# Fitting a nanobody to a bacterial DUF1292 domain-containing protein

Our target, a bacterial DUF1292 domain-containing protein, has this sequence: MEQSFVICIRNDDYPASLEKRKLYVKLHDPEAEKKNFIRVIDESGEDYLYPEEYFAGVELSDETRRAIMTDLAAQELRK

Our binder, a nanobody, starts as: EVQVVESGGGLVQPGGSLRLSCAASGFILTKPGRAMGWYRQAPGNQHERVAIILSGGTTGYPDSVKGRFTISRDNAKNTGYLQMNSLKSEDTAVYYCAAIDRRSPEDFYWGQGTQVTVSS

Predicted structure:
Amino acid sequence: MEQSFVICIRNDDYPASLEKRKLYVKLHDPEAEKKNFIRVIDESGEDYLYPEEYFAGVELSDETRRAIMTDLAAQELRK
Amino acid sequence: EVQVVESGGGLVQPGGSLRLSCAASGFILTKPGRAMGWYRQAPGNQHERVAIILSGGTTGYPDSVKGRFTISRDNAKNTGYLQMNSLKSEDTAVYYCAAIDRRSPEDFYWGQGTQVTVSS
Repeated sequence: MEQSFVICIRNDDYPASLEKRKLYVKLHDPEAEKKNFIRVIDESGEDYLYPEEYFAGVELSDETRRAIMTDLAAQELRK
Repeated sequence: EVQVVESGGGLVQPGGSLRLSCAASGFILTKPGRAMGWYRQAPGNQHERVAIILSGGTTGYPDSVKGRFTISRDNAKNTGYLQMNSLKSEDTAVYYCAAIDRRSPEDFYWGQGTQVTVSS
């Protein structure tokens, strides 16, 4: 399934849930986006809505995307 | 049942001020993961968020209203406010309050809206 990534640029009120300058998975939620929120899998491993201004969009090469997905899979195995 | 009720709209001349209120019931605005936002919609346009206040008190505004609009919250009354100063004709819209819970399947609760008209 196709997934997008964003970088956290603010974490006011959410310092335990989001780490600044860290990459997060953005899920498809166009209704939330119309309201200036995006749905993100945060440090808890679950998805939540966040103000869209807390993140910046990123464009990733196929190589970079593959490396990130490999790292996420490795983290899942350690749980 | 969650209810959100806006009030305080009206007709005002350019340069004037209005203060909108948003009373929430059945929804504690300061609970972690919650927020309150003000949105506006003029005919033929999309909704625009003009202010947000997070449960911890952090606020945010788009450039179009920054410095003119101020969101605040009275926690004891579970009521939010939008102070609108230096109003311009382009601020004419229906203003909606939203109670927001990013942890709930029903993420947004909306009021009925209050009309703000800025005209000479």

Residues are numbered sequentially along each chain, without an antibody scheme. All the structures and binding changes we discuss are computed, and none has been checked by experiment.

Let's look at the site. The target's strands present Phe37 and Leu49, and the binder covers this hydrophobic patch with Ile52, Ile100 and Phe108. The binder's CDR2 loop meets a target loop carrying Asp12, Asp13 and Tyr14, while CDR3 reaches target Arg39 and the stretch from Tyr48 to Tyr50. The framework joins in at target Lys35, Asn36 and Glu53.

We compare each design with its parent, the best design up to that point. Replacements are always in the binder.

## The hydrophobic patch and the loops around it

We begin in CDR2 with Ser55Gly, which leaves predicted binding about the same. Serine only grazes target Asp13, as does glycine, so there seems little to lose. Binder Arg102 gains a hydrogen bond to the backbone of target Leu49, but we keep the starting design.

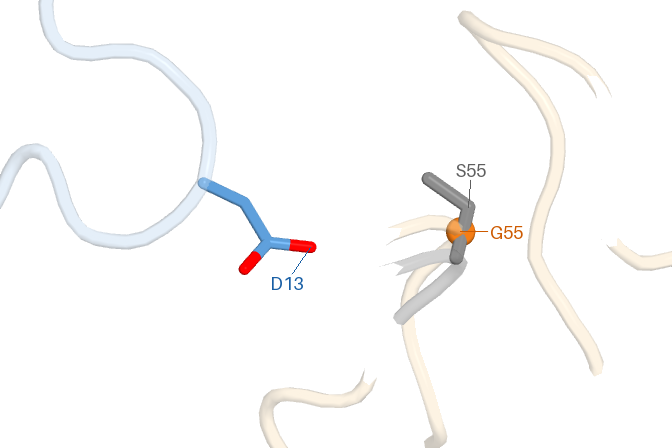
Ser55Gly beside target Asp13, with the old side chain in gray, the new residue in orange and the target in blue. Each close-up shows one of several predicted models, with close polar atoms joined by dashes; a bond that most other predictions lack is treated as absent in the text.

Ile100Tyr+Phe108Glu is computed to be unfavorable. Both original residues rest on target Phe37, and the phenylalanine also reaches target Lys35 and Leu49. The variant cannot be placed reliably. A hydroxyl and a charge may suit this greasy surface poorly, though we cannot separate their effects.

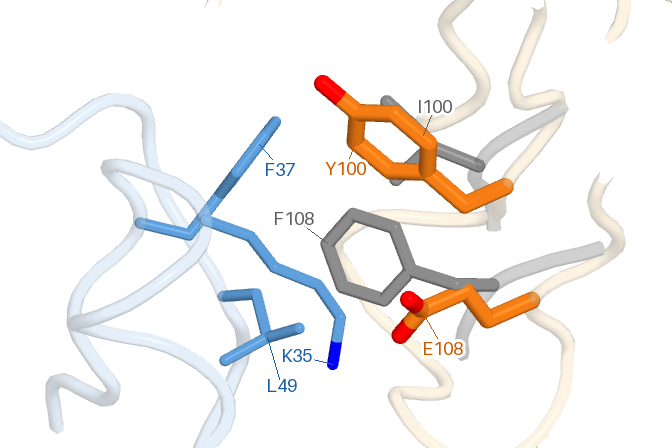
Ile100Tyr+Phe108Glu laid onto the parent's pose, with target Lys35, Phe37 and Leu49.

In CDR1, Arg34His is computed to be neutral. Neither side chain keeps in touch with the target. Binder Arg102 picks up hydrogen bonding to the backbone of target Leu49 with no evident benefit, and the parent stays.

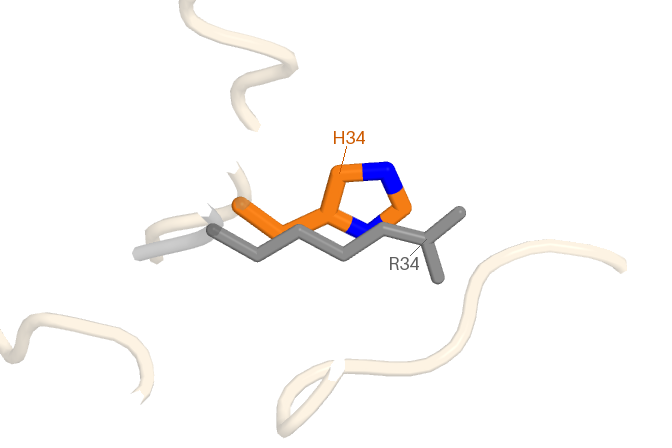
Arg34His, with no target residue near enough to draw.

With Ile52Arg+Ile100Trp, the modelled interaction gets weaker. The parent's isoleucines both lie against target Phe37, and the variant has no dependable binding geometry. Perhaps the larger side chains crowd that ring, or the arginine's charge is costly to bury.

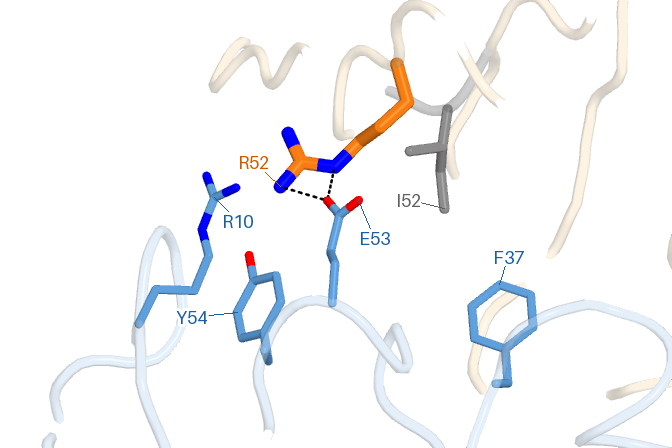
Ile52Arg among target Arg10, Phe37, Glu53 and Tyr54.

## The edges of the site

Gly60Leu+Pro105Tyr is predicted to bind much more tightly. Neither original residue makes a lasting contact. Now Leu60 in CDR2 settles against target Pro51 and Glu53, and Tyr105 in CDR3 against target Asp29. Binder Leu54 also extends its packing to target Pro51 and Tyr54. Covering more surface is a plausible explanation, but the credit belongs to the pair. This design becomes the parent.

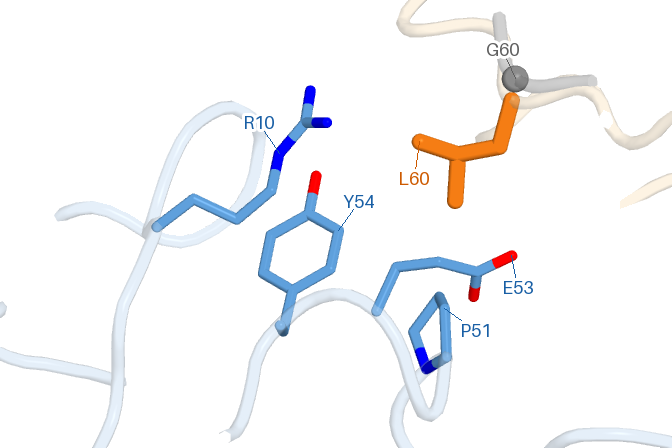
Gly60Leu with target Arg10, Pro51, Glu53 and Tyr54.

Next, Leu60Arg is expected to hurt. Arginine forms a salt bridge with target Glu53, but gives up leucine's contact with target Pro51 and brings its positive charge close to target Arg10. Lost packing and repulsion probably outweigh the new ion pair.

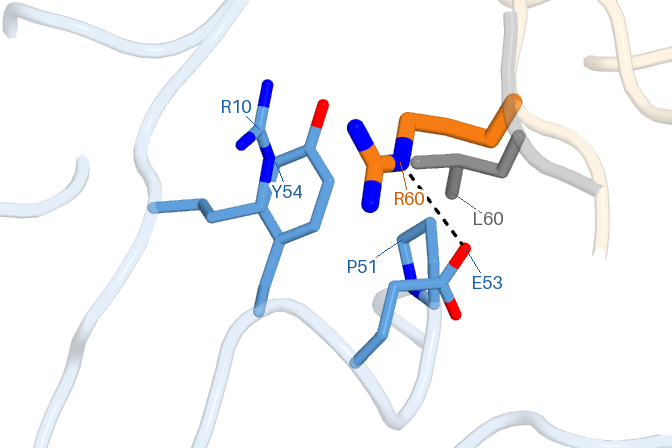
Leu60Arg with target Arg10, Pro51, Glu53 and Tyr54.

For Thr58Tyr+Leu60Tyr, the modelled interaction gets far weaker. In the parent, threonine hydrogen-bonds to target Asp12 and Asp13, while leucine covers target Pro51 and Glu53. Two neighboring rings may be too bulky here, but the variant's placement is too uncertain to tell us.

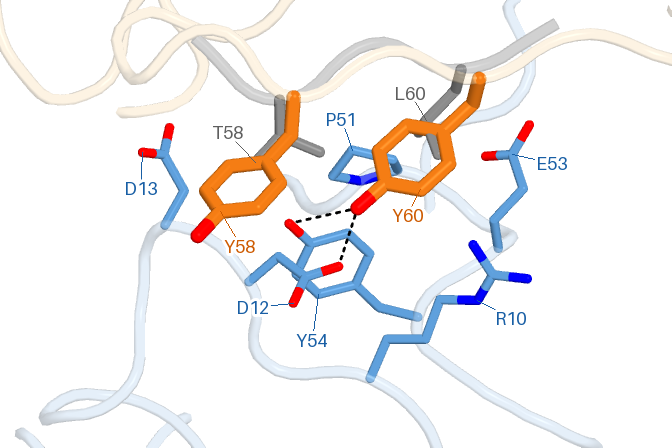
Thr58Tyr+Leu60Tyr with target Arg10, Asp12, Asp13, Pro51, Glu53 and Tyr54.

What about Thr58Tyr alone? It is computed to be unfavorable. Tyrosine touches target Arg10, Asp12, Asp13 and Tyr54 and hydrogen-bonds to Arg10 and Asp12. Yet threonine's hydrogen bond to Asp13 disappears, and binder Leu54, Leu60 and Arg102 each lose some packing. The ring seems to win its contacts at the expense of the wider fit.

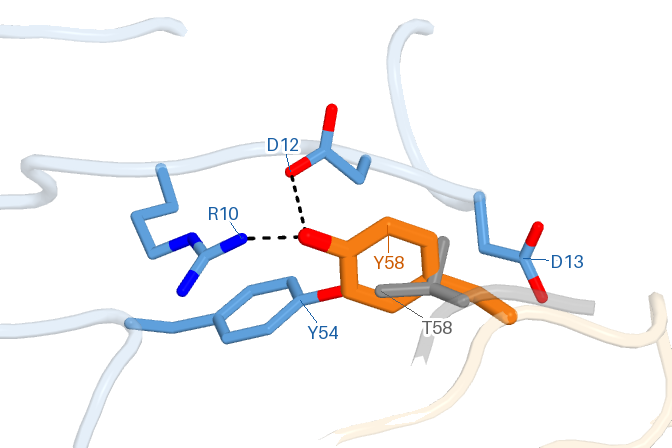
Thr58Tyr beside target Arg10, Asp12, Asp13 and Tyr54.

## The target's strands and the adjoining helix

Arg102Phe, in CDR3, is predicted to bind more weakly. Arginine lies along target Tyr14, Tyr48, Leu49 and Tyr50, hydrogen-bonding to Tyr50 and the Leu49 backbone. Phenylalanine simply leans on target Phe37 and Leu49. Even among aromatic residues, a long side chain with a polar tip appears to fit better than this ring.

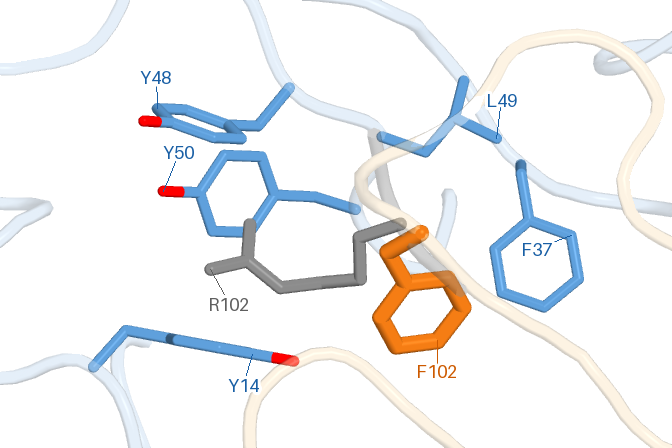
Arg102Phe among target Tyr14, Phe37, Tyr48, Leu49 and Tyr50.

On its own, Leu60Tyr is expected to hurt badly. The ring meets target Arg10, Glu53 and Tyr54 but misses Pro51, and binder Leu54 loses target Tyr14. Arginine at position 60 makes the same shift away from Pro51, which suggests that a moderately sized aliphatic side chain suits this spot.

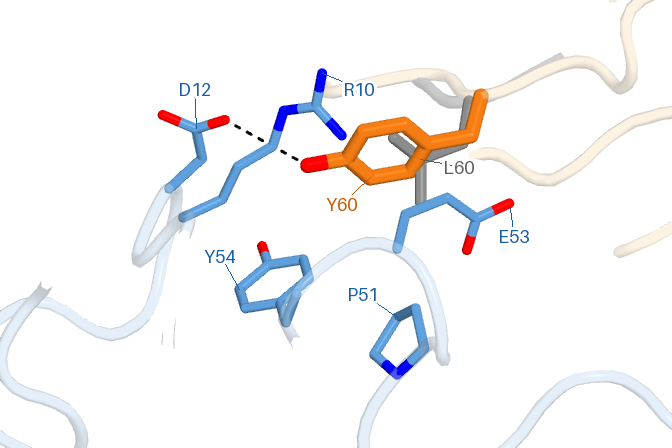
Leu60Tyr with target Arg10, Asp12, Pro51, Glu53 and Tyr54.

Tyr105Arg+Phe108Tyr is computed to be strongly unfavorable. Binder position 105 trades packing against target Asp29 for a place beside target Arg39, positive against positive. At position 108, tyrosine keeps target Lys35 and Phe37 but loses Leu49. Repulsion, poorer hydrophobic contact or both could be responsible.

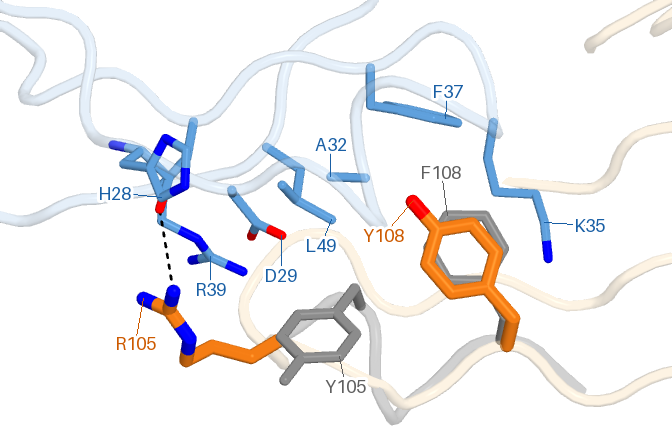
Tyr105Arg+Phe108Tyr with target residues including Asp29, Lys35, Phe37, Arg39 and Leu49.

## CDR2 and the acidic loop

Leu54Phe+Thr58Leu is predicted to bind far more weakly. The parent's Leu54 nestles among target Asp13, Tyr14, Pro51 and Tyr54, and its Thr58 hydrogen-bonds to the loop's aspartates. No trustworthy arrangement emerges for the variant, so crowding by the ring and loss of the hydroxyl remain guesses.

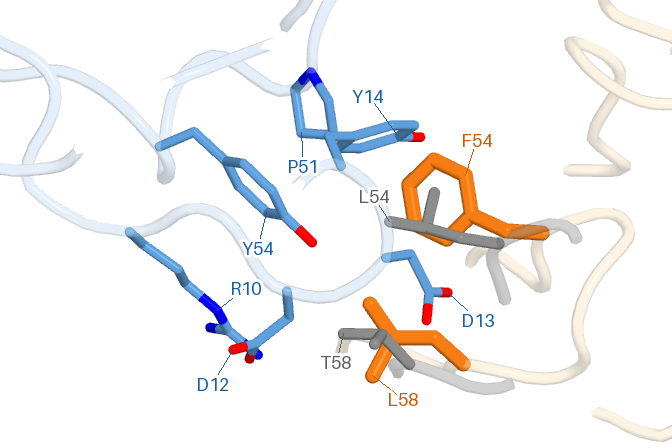
Leu54Phe+Thr58Leu with target Arg10, Asp12, Asp13, Tyr14, Pro51 and Tyr54.

With Leu54Val, the modelled interaction gets weaker. Valine keeps target Asp13 but loses Tyr14, Pro51 and Tyr54, and binder Gly56 loses its backbone hydrogen bond to Asp13. Leucine's extra carbon apparently provides the reach to span the target's loop and helix.

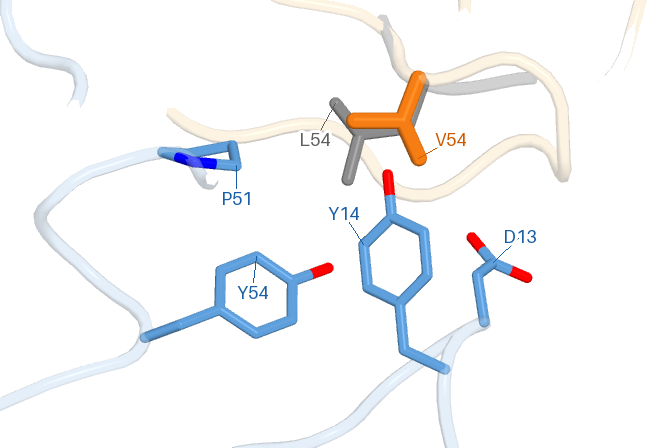
Leu54Val beside target Asp13, Tyr14, Pro51 and Tyr54.

Gly56Asp+Thr58Ile is expected to hurt a great deal. Where glycine's backbone hydrogen-bonds to target Asp13, aspartate instead sets one negative charge beside another. Isoleucine touches target Asp12 and Asp13 but lacks threonine's hydrogen bonds to them. Either replacement looks ill matched to an acidic loop.

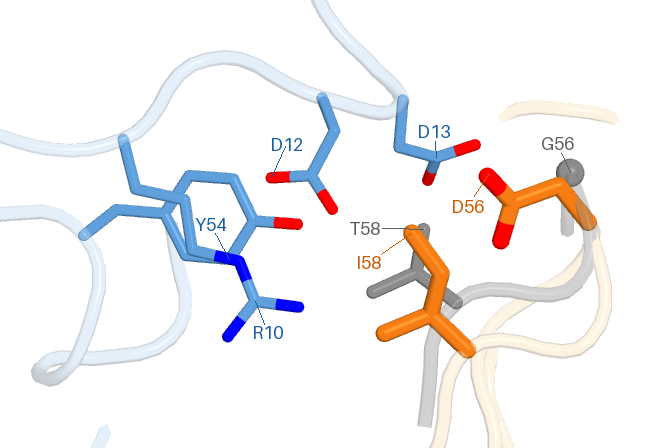
Gly56Asp+Thr58Ile with target Arg10, Asp12, Asp13 and Tyr54.

## CDR1 and CDR2

Arg34His, now on the parent carrying Leu60 and Tyr105, is computed to be favorable. Again, neither residue has a stable target contact. Elsewhere, the backbones of binder Gly57 and Thr58 gain hydrogen bonds to target Asp13, while Thr58's bond to target Asp12 and some packing by binder Leu54 and Arg102 are lost. These shifts do not clearly explain the result. We carry His34 forward, noting that one replacement can fare differently in different parents.

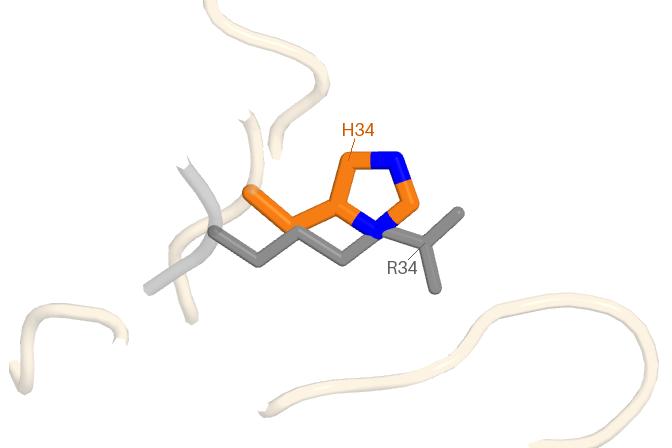
Arg34His, with no target residue within drawing range.

Gly33Asn+Gly56Gln is predicted to bind more tightly. Asn33 reaches target Tyr48, where glycine makes no lasting contact. Gln56 keeps the backbone hydrogen bond to target Asp13 and adds packing there, without the charge that aspartate brings. Binder Ser55 gains a backbone hydrogen bond to Asp13 too, and binder Tyr105 moves from target Asp29 to Asp47. Either replacement may contribute, and we keep both.

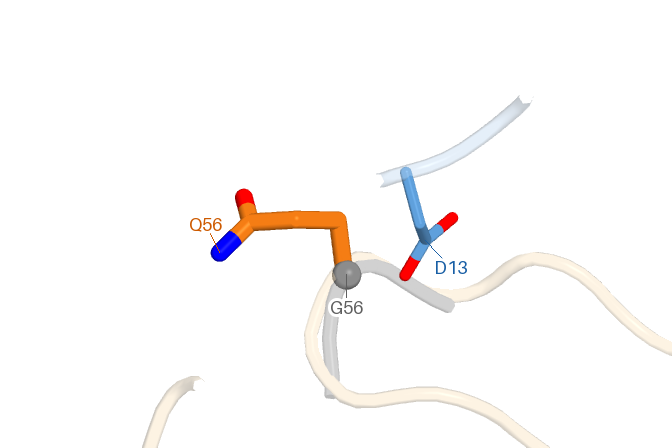
Gly56Gln beside target Asp13.

## The interface as a whole

The best design overall carries Gly33Asn+Arg34His+Gly56Gln+Gly60Leu+Pro105Tyr. It is confidently modelled and predicted to bind much more tightly than the starting nanobody.

Its sequence is: EVQVVESGGGLVQPGGSLRLSCAASGFILTKPNHAMGWYRQAPGNQHERVAIILSQGTTLYPDSVKGRFTISRDNAKNTGYLQMNSLKSEDTAVYYCAAIDRRSYEDFYWGQGTQVTVSS

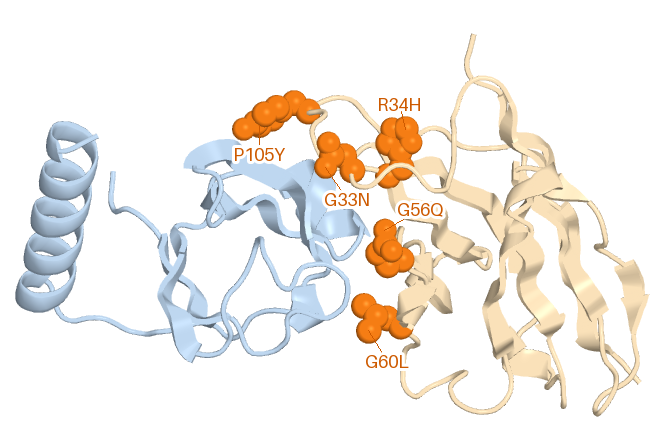
The final complex, with the target in pale blue, the binder in pale orange and side chains that differ from the start as orange spheres.

So what does this target want? Over its Phe37 patch, the predictions favor keeping the binder's hydrophobic Ile52, Ile100 and Phe108, though these are changed only in paired replacements. Along the target's Leu49 strand, they favor binder Arg102, which combines packing with hydrogen bonding. The framework contacts go untested.

Near target Pro51, they favor leucine at binder positions 54 and 60. At the acidic loop, they favor neutral polar residues, binder Thr58 and Gln56, that preserve hydrogen bonding to target Asp13. Binder Asn33 and Tyr105 extend the interface to target Tyr48 and Asp47, although their contributions, like that of Gln56, are not isolated. Binder His34 is expected to help indirectly, depending on the parent.

The predictions argue against negative charge beside target Asp13, positive charge beside target Arg10 or Arg39, and tyrosine at binder position 58 or 60, where new contacts displace existing ones.